The target was methylmalonyl-CoA epimerase from Chloroflexota.

Target sequence: MIKKISHIAIVVPELETSLKFWVETLGLPLSHVEHVPEQRVDVAFLPAGESDVELLQPIDDESGVARYLQKRGPGIHHICFEVEDIVETLDRLKAAGIPLIDEEPTIGTGGKKIAFIHPKGTGGVLVELYELTPEEPTRRLERLFAMQRRVSNEGRVYAAGVFGFLTGLRTGGNGHQHEEEEE

Starting antibody Fv, with heavy (HC) and light (LC) chains each numbered sequentially: VH: EVQLVESGGGVVQPGGSLRLSCAASGFFFQAYGMHWVRQAPGKGLEWVSVILNDGSKKYYADSVKGRFSISRDDSKNSLYLQMNSLRTEDTALYYCAKMQYVKDYGTQEYYFALDVWGQGTTVTVSS VL: QSVLTQPPSASGTPGQRVTISCSGSSSNIGDNFVNWYQQLPGTAPKLLIYSNNRRRSGVPDRFSGSKSGTSASLAISGLQSEDEADYYCAADGDNYSVVFGGGTKLTVL

This is the structural model for those sequences.
């Protein structure tokens, strides 16, 4: 069962210009910006009620986000849904013959279980599924600091988990070049 | 194209005051914490102060606590350092620096670096 | 409060490999990530290495960083004359402060 939209990720060429629109003009709150070297991106987190808008700026030409920007220009990169049971959801999608990027969930930042549905199965939209778990990162002090930073820099846990997972755990390869495969 | 330009340095007597400014451009200033770092002539780098992106959390080195006050004005893309009760040991080149939060995916740990620095403004405290 | 100790100087000839050490304690280097800053003569510092071993965009491959226990190291292979600079290690301190090492003046002979 789908619980909610967790976030919408948007690829942008420059965070400065995009943040002026989303924060100053449109009025979304700004949590913070993170540099995520493993994913080769900078990420801005903009809470919008129970969901986040995430702005993704590639830091070089080598990531899937950079390829998306070059090939399609700025725009929505993916939509993430929180689900109650990711294994059950994936099994239902497999039984329906839906192409999956991830046939089994993997563990992302913050202990979340995540998986991606191939855009060929969704009519061209990269879809992320995640199941929130009670697992904590590595240490109790790190959890307390993350909660303190979350109050000040909301959205960190949700976005960082997704990107780290795409680049770090899916095979060590570049099988996450979604724009090229999703044409 | 990220730039930080410091100003407001000068020569003052001990006990005097100065206000340093740092004009930022090329990035969304409101999203980042900002630091002051100083370097006495012929010496190494010494951290002075930080203000976080929400402006409410400010921290100071023990050597300047109670005498210096950091502030920011996001509408003007500007960082400030009010320096009171200046001493000869405050003589230095003062840099502003942009704070970059970094998430290390491999360890899942959170830290920061000072990714962009200005060229500095000179403060001389002498009688 | 914590001190990061670097040698005050280092030297090498073009093409050599030089290392610059940074020694600390469990509470600074041991628990935190190490950044390295390069300061060319007469210029502002620049971030060179972050996260112990990650090169900032545009930094040549001949620069590398490492961390082991309470020590960190910056290595420069294939030394070039433009590498002559001061090098500072740094670690996060309490309350978002930065603890800098004393700096190492690298001379290219």
């Amino acid at each position: 069962m789908i619980k909610k939209i967790s976030h919408i990720a948007i690829v942008v060429p420059e965070l400065e210009t995009s943040l002026k629109f989303w924060v100053e003009t449109l009025g979304l709150p700004l949590s913070h910006v993170e540099h995520v070297p493993e994913q080769r991106v900078d990420v801005a987190f903009l809470p919008a009620g129970e969901s986040d808008v995430e702005l993704l700026q590639p830091i070089d030409d080598e990531s899937g986000v950079a390829r998306y920007l070059q090939k399609r220009g700025p725009g929505i990169h993916h939509i993430c849904f929180e689900v109650e049971d990711i294994v059950e959801t994936l099994d239902r999608l497999k039984a329906a013959g839906i192409p999956l990027i991830d046939e089994e969930p993997t563990i992302g930042t913050g202990g979340k279980k995540i998986a991606f549905i191939h855009p060929k199965g969704t009519g061209g939209v990269l879809v992320e599924l995640y199941e929130l778990t009670p697992e904590e990162p590595t240490r109790r002090l790190e959890r307390l600091f993350a909660m303190q930073r979350r109050v000040s820099n909301e959205g960190r846990v949700y976005a960082a988990g997704v990107f780290g997972f795409l680049t770090g755990l899916r095979t060590g390869g570049n099988g996450h070049q979604h724009e090229e495969e999703e044409e | 194209e990220v730039q930080l330009v410091e100003s407001g340095g000068g020569v003052v007597q001990p006990g005097g005051s100065l206000r340093l400014s740092c004009a930022a451009s090329g990035f969304f200033f409101q999203a980042y914490g900002m630091h002051w770092v100083r370097q006495a002539p012929g010496k190494g780098l010494e951290w002075v102060s930080v203000i976080l992106n929400d402006g409410s959390k400010k921290y100071y080195a023990d050597s300047v606590k109670g005498r210096f006050s950091i502030s920011r004005d996001d509408s003007k893309n500007s960082l400030y350092l009010q320096m009171n009760s200046l001493r000869t040991e405050d003589t230095a080149l003062y840099y502003c620096a942009k704070m970059q939060y970094v998430k290390d995916y491999g360890t899942q740990e959170y830290y920061f670096a000072l990714d962009v620095w200005g060229q500095g403004t000179t403060v001389t405290v002498s009688s | 409060q914590s001190v990061l100790t670097q040698p005050p100087s280092a030297s090498g000839t073009p093409g050599q490999r030089v290392t610059i050490s940074c020694s600390g304690s469990s509470s600074n280097i041991g628990d935190n990530f190490v950044n390295w800053y390069q300061q060319l003569p007469g210029t502002a510092p620049k971030l060179l290495i972050y996260s112990n071993n990650r090169r900032r965009s545009g930094v040549p491959d001949r620069f590398s960083g490492s961390k082991s226990g309470t020590s960190a190291s910056l290595a420069i292979s294939g030394l070039q004359s433009e590498d002559e600079a001061d090098y500072y290690c740094a670690a996060d301190g309490d309350n978002y402060s930065v603890v800098f090492g004393g700096g190492t003046k690298l001379t290219v002979l």

Every structure and binding effect here was inferred by computation rather than observed in an experiment.

## Mutant 1: HC Tyr101 and Gln108

With glutamate in place of HC Tyr101 and alanine in place of HC Gln108, predicted binding weakened sharply. Tyr101 had made a backbone-to-backbone hydrogen bond with target His35, while Gln108 had hydrogen-bonded to target Thr109 and rested against it. The mutant could not be placed reliably on the target, and neither edit could be singled out. Both were dropped.

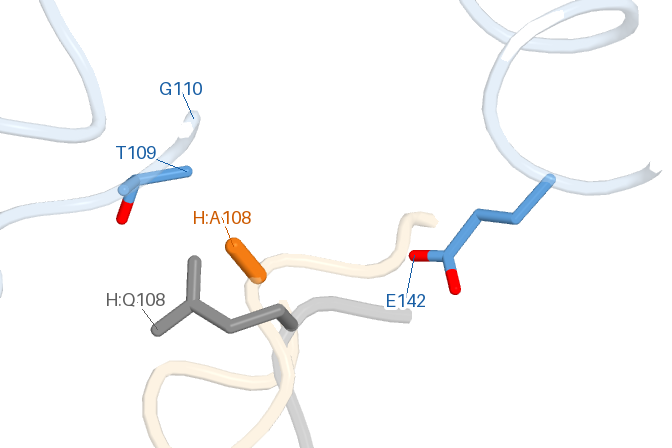
Alanine (new, orange) in place of HC Gln108 (old, gray), overlaid on the earlier pose, with target Thr109, Gly110 and Glu142 in blue. Here and below, any dashes link polar atoms that lie close in one sampled model; only those that persist from model to model count as bonds in the text.

## Mutant 2: HC Gln100 and Tyr105

Carrying arginine in place of both HC Gln100 and HC Tyr105, the binder formed a much weaker modelled interaction than the starting design. Gln100 had touched target His35, and Tyr105 had met target Glu38 through packing and a backbone hydrogen bond. Positive charge might seem a natural fit near Glu38, but no dependable structure emerged to show what either arginine did. Neither was kept.

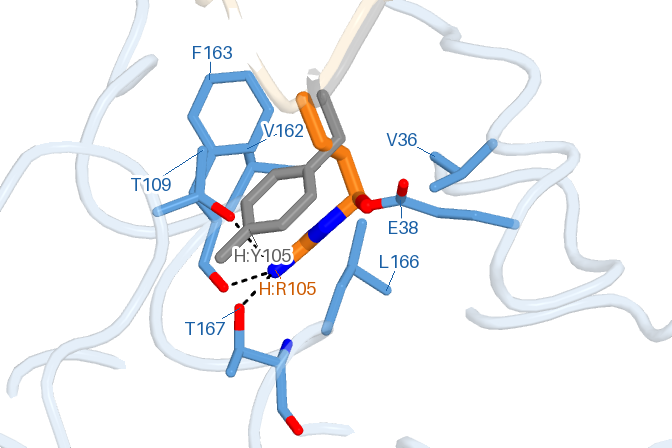
Arginine in place of HC Tyr105, with target Val36, Glu38 and Thr109.

## Mutant 3: HC Tyr101 and Gln108

Introducing leucine in place of HC Tyr101 and glycine in place of HC Gln108 improved predicted binding. Leu101 preserved the backbone bond to target His35 and added packing against target His32. Gly108 lost the hydrogen bond to target Thr109 and only grazed it. The binder also shifted, and LC Arg54 stopped packing against target Glu38.

Leucine's new contact or glycine's flexibility may have helped, but their effects could not be separated. This became the best design so far.

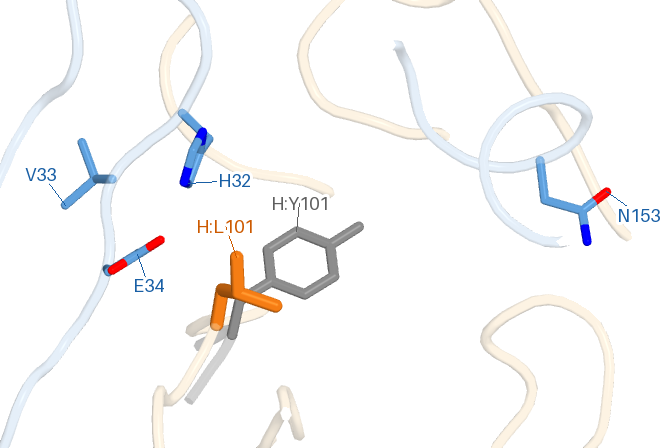
Leucine in place of HC Tyr101, with target His32, Val33 and Glu34.

## Mutant 4: HC Ala31

Set against the best design so far, the mutant with serine in place of HC Ala31 was far inferior in computed binding. Alanine had lightly brushed target Leu19, Leu30, His32 and Val33. A hydroxyl may be costly to bury in that mostly nonpolar patch, though the mutant's placement was too uncertain to tell. Alanine stayed.

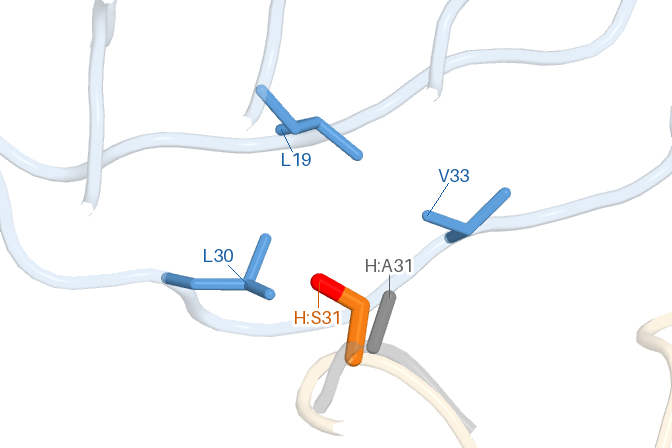
Serine in place of HC Ala31, overlaid on the earlier pose, with target Leu19, Leu30 and Val33.

## Mutant 5: LC Tyr96

Predicted binding was stronger after putting tryptophan in place of LC Tyr96. Neither ring touched the target consistently, so direct contacts did not explain the gain. The effect may have been indirect: the binder repositioned, and HC Lys103 gained a salt bridge to target Glu34. The edit was carried forward.

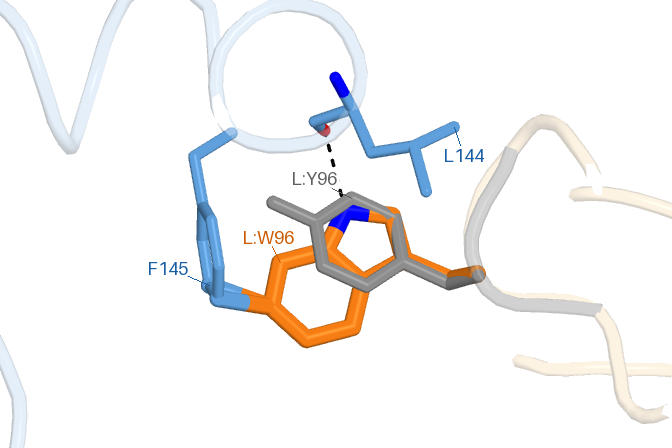
Tryptophan in place of LC Tyr96, with the old binder overlaid on the new pose beside target Leu144 and Phe145.

## Mutant 6: HC Phe28 and Tyr105

With isoleucine in place of HC Phe28 and arginine in place of HC Tyr105, modelled binding fell steeply. Phe28 had lain against target Glu16, Leu19, Lys20, Val23 and Glu24, all helical, plus Leu30. Tyr105 had packed against target Glu38 and Gln39, with backbone hydrogen bonds to Glu38 and Thr109. Losing either broad ring could have been costly, but there was no trustworthy pose to inspect. Both edits were discarded.

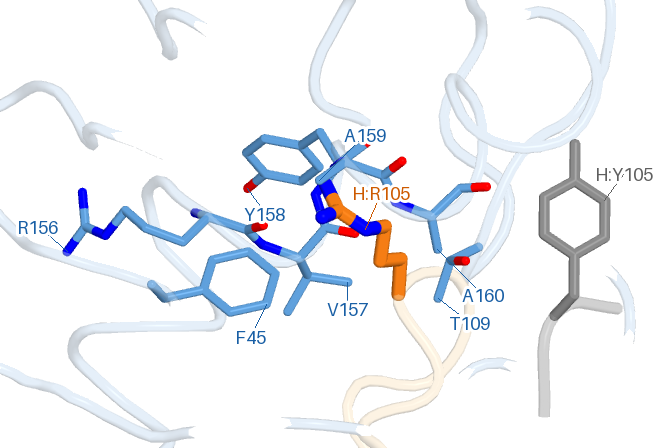
Arginine in place of HC Tyr105, overlaid on the earlier pose, with target Phe45, Thr109 and Arg156 through Ala160.

## Mutant 7: HC Leu52 and LC Asp92

Carrying glycine in place of HC Leu52 and leucine in place of LC Asp92, the binder was predicted to bind far more weakly than the best design so far. Neither original residue had a persistent target contact, and the mutant's position was unresolved, leaving the loss unexplained. The pair was set aside.

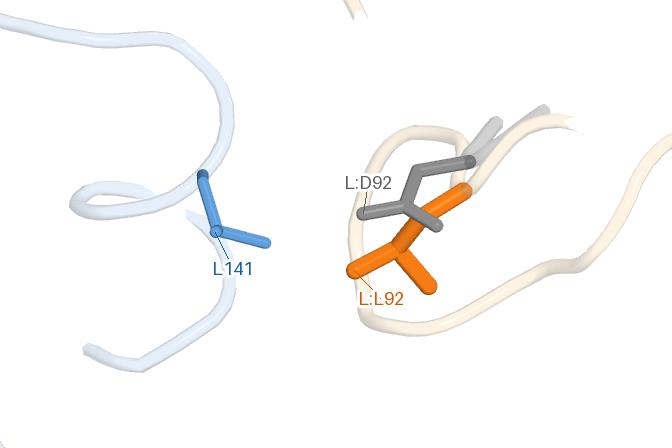
Leucine in place of LC Asp92, overlaid on the earlier pose, with target Leu141.

## Mutant 8: HC Tyr105

Introducing phenylalanine in place of HC Tyr105 brought an improvement in computed binding. As the pose adjusted, Phe105 retained the backbone hydrogen bond to target Glu38 and the packing against Glu38 and Gln39. At target Thr109, packing replaced a hydrogen bond. The site apparently suited a ring without the polar hydroxyl, and the edit was kept.

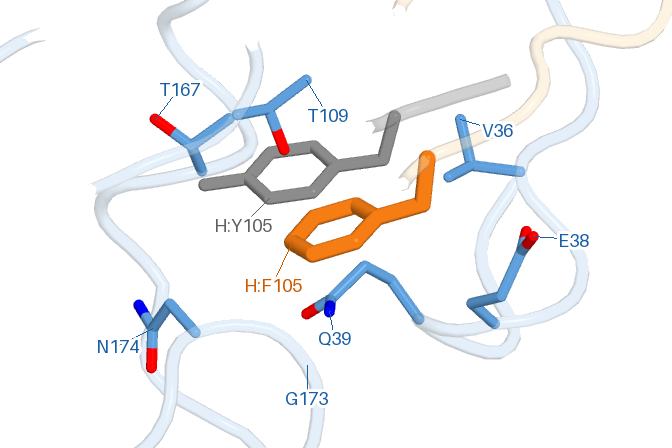
Phenylalanine in place of HC Tyr105, with target Val36, Glu38, Gln39 and Thr109.

## Mutant 9: LC Arg54

The mutant with tyrosine in place of LC Arg54 was about level with the best design so far in predicted binding. Both residues rested on target Pro37, but tyrosine traded the salt bridge to target Glu38 for packing against it. The binder moved, and HC Ala31 lost its packing against target Val33. The new contact may have offset these losses. The edit was not adopted.

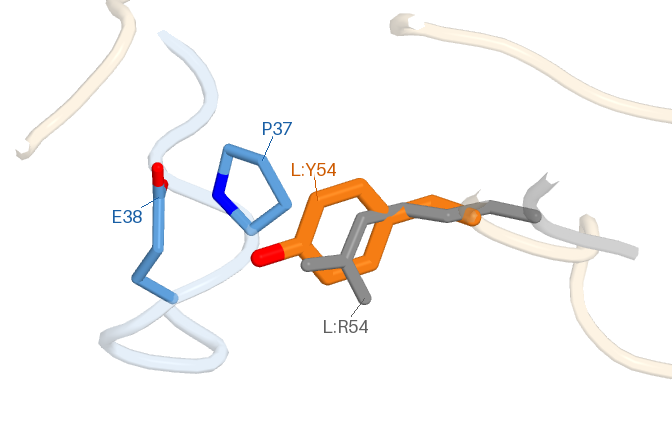
Tyrosine in place of LC Arg54, with target Pro37 and Glu38.

## Mutant 10: HC Phe105 and Tyr110

Modelled binding was weaker after putting arginine in place of HC Phe105 and glutamate in place of HC Tyr110. Arg105 held the backbone bond to target Glu38 but lost the ring's packing. Tyr110 had packed against and hydrogen-bonded to target Glu34, whereas Glu110 set negative charge beside it. In the altered pose, HC Ala31 also slipped off target Val33. Lost packing and repulsion were both plausible causes, and neither edit survived.

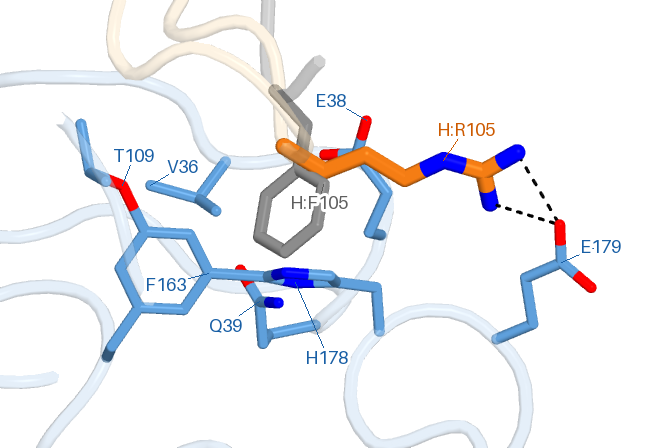
Arginine in place of HC Phe105, with target Val36, Glu38, Gln39 and Thr109.

## Mutant 11: HC Asp54 and LC Arg54

With tyrosine in place of HC Asp54 and methionine in place of LC Arg54, predicted binding dropped sharply. Asp54 had made no lasting target contact. Methionine could not reproduce Arg54's salt bridge to target Glu38, but mutant 9 had given that up at little apparent cost. Without a credible structure, the cause remained open. Both edits were dropped.

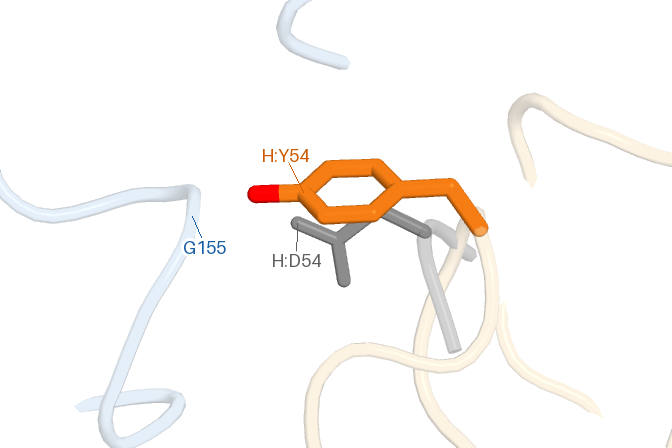
Tyrosine in place of HC Asp54, overlaid on the earlier pose, with target Gly155.

## Mutant 12: HC Tyr110 and LC Trp96

Carrying glutamate in place of HC Tyr110 and tyrosine in place of LC Trp96, the binder formed a far weaker computed interaction than the best design so far. This removed the side chain that had bonded to target Glu34 and reversed mutant 5, although Trp96 still lacked a consistent contact. Both edits may have contributed, but no reliable pose showed how. Neither was retained.

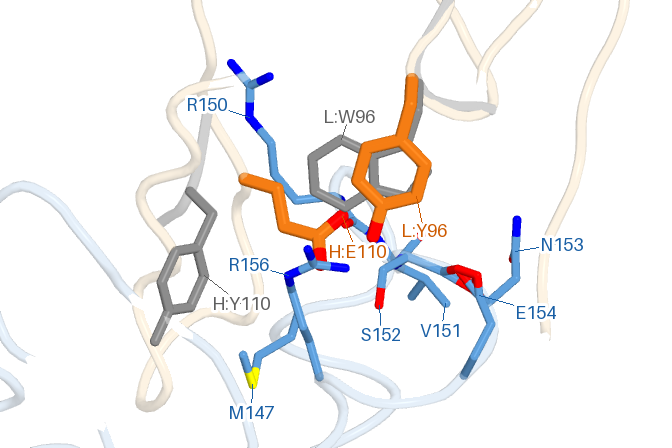
Glutamate in place of HC Tyr110 and tyrosine in place of LC Trp96, overlaid on the earlier pose, with target Met147, Arg150 through Glu154 and Arg156.

## Mutant 13: HC Gln100 and LC Arg54

Introducing methionine in place of HC Gln100 and tyrosine in place of LC Arg54 strengthened predicted binding. Met100 lay against target His35, as glutamine had. Tyr54 stayed on target Pro37 without the salt bridge to Glu38, and a shift in pose took HC Ala31 off target Val33.

Since Tyr54 alone had made little difference, the gain pointed to methionine, either by itself or in partnership. Its flexible, nonpolar side chain may have suited the histidine ring better. Both edits joined the best design so far.

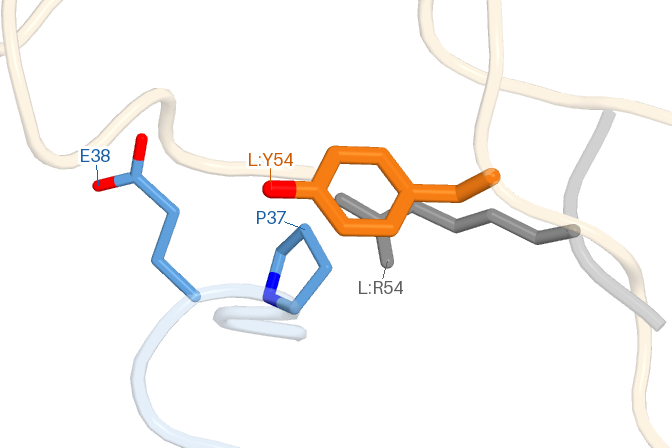
Tyrosine in place of LC Arg54, with target Pro37 and Glu38.

## Mutant 14: HC Tyr110

Set against the best design so far, the mutant with glutamate in place of HC Tyr110 showed inferior modelled binding. It lost tyrosine's packing and hydrogen bond with target Glu34, along with a backbone hydrogen bond to target Arg140. Glu110 instead sat close to Glu34, where the like charges probably repelled. As the binder shifted, LC Tyr54 gained packing against target Glu38, while LC Trp96 lost the packing it had by then acquired against target Leu144. Tyr110 stayed.

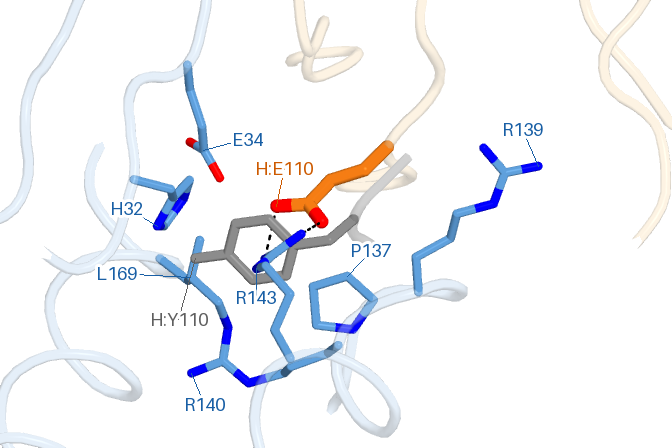
Glutamate in place of HC Tyr110, with target His32, Glu34 and Arg140.

## Mutant 15: HC Phe28

Predicted binding was much weaker after putting arginine in place of HC Phe28. The ring had covered target Leu19, Val23 and Leu30, along with Glu16, Lys20 and Glu24. The mutant had no well-defined placement, but a charged side chain probably suited the patch's nonpolar surface poorly, despite the nearby glutamates. The edit was discarded.

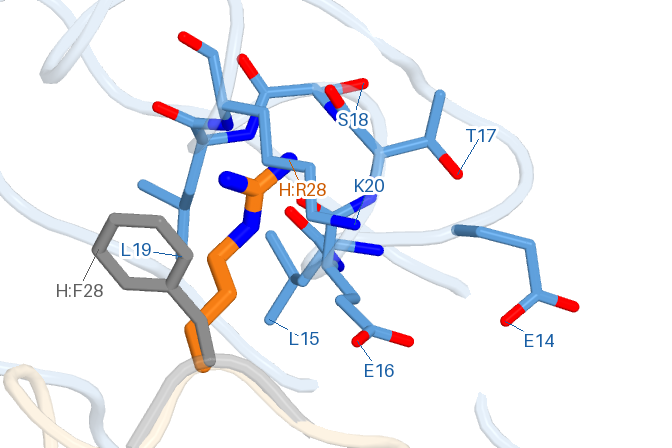
Arginine in place of HC Phe28, overlaid on the earlier pose, with target Glu16, Leu19 and Lys20.

## Mutant 16: HC Phe105 and Tyr110

With arginine in place of HC Phe105 and glutamate in place of HC Tyr110, now on the updated design, computed binding weakened. Phe105 had nestled against target Val36, Glu38 and Gln39, whereas arginine only skimmed Glu38, Gln39 and Gly108 through Gly110. Glu110 again exchanged tyrosine's contacts for a like charge near target Glu34, and the shifted pose drew LC Trp96 off target Leu144. Glu110 alone had already been unfavorable, so arginine's share was unclear. Neither edit was kept.

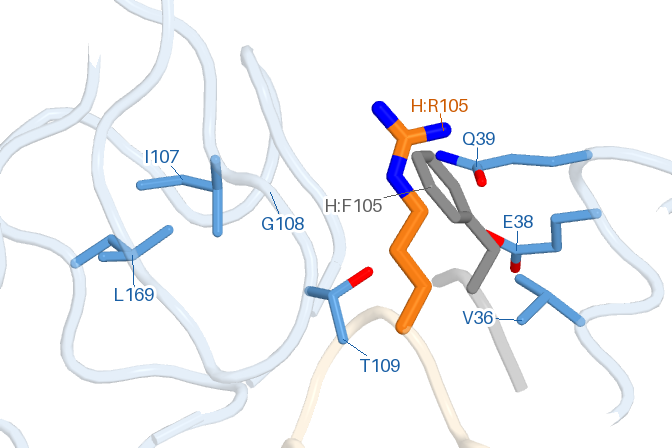
Arginine in place of HC Phe105, with target Val36, Glu38, Gln39 and Thr109.

## What the predictions favored

The overall best was mutant 13: VH: EVQLVESGGGVVQPGGSLRLSCAASGFFFQAYGMHWVRQAPGKGLEWVSVILNDGSKKYYADSVKGRFSISRDDSKNSLYLQMNSLRTEDTALYYCAKMMLVKDFGTGEYYFALDVWGQGTTVTVSS VL: QSVLTQPPSASGTPGQRVTISCSGSSSNIGDNFVNWYQQLPGTAPKLLIYSNNYRRSGVPDRFSGSKSGTSASLAISGLQSEDEADYYCAADGDNWSVVFGGGTKLTVL

It carried HC Met100, Leu101, Phe105 and Gly108, plus LC Tyr54 and Trp96. Its predicted binding was far better than the starting design's, and its interface was modelled with confidence.

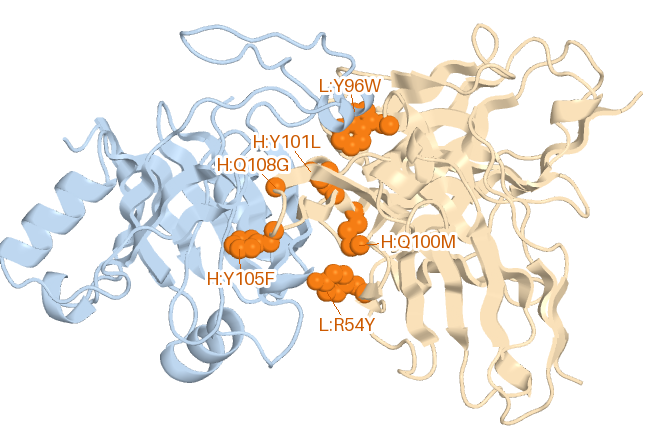
The final complex, with the target in pale blue, the binder in pale orange and side chains that differ from the start as orange spheres.

The predictions favored an HC loop lying along the target strand around His35. HC Leu101 and Lys103 bonded to that residue backbone to backbone, while HC Met100, HC Val102 and LC Tyr50 packed against it. Nonpolar residues at HC 100 and 101 fared better than the charged ones tried, although all came with a second edit.

Around this core, the models favored aromatic rings: HC Phe28 on the helical patch around target Leu19 and Val23, HC Phe105 against target Val36, Glu38 and Gln39, and HC Tyr110 hydrogen-bonded to target Glu34. Tryptophan was preferred at LC 96, where it ultimately reached target Leu144, Phe145 and Phe163. LC 54 accepted arginine or tyrosine against target Pro37.

The clearest things to avoid, by these predictions, were arginine at HC 28, serine in place of the small, nonpolar HC Ala31, and negative charge at HC 110. Arginine at HC 105 was never tested alone, but every mutant carrying it was predicted to bind more weakly.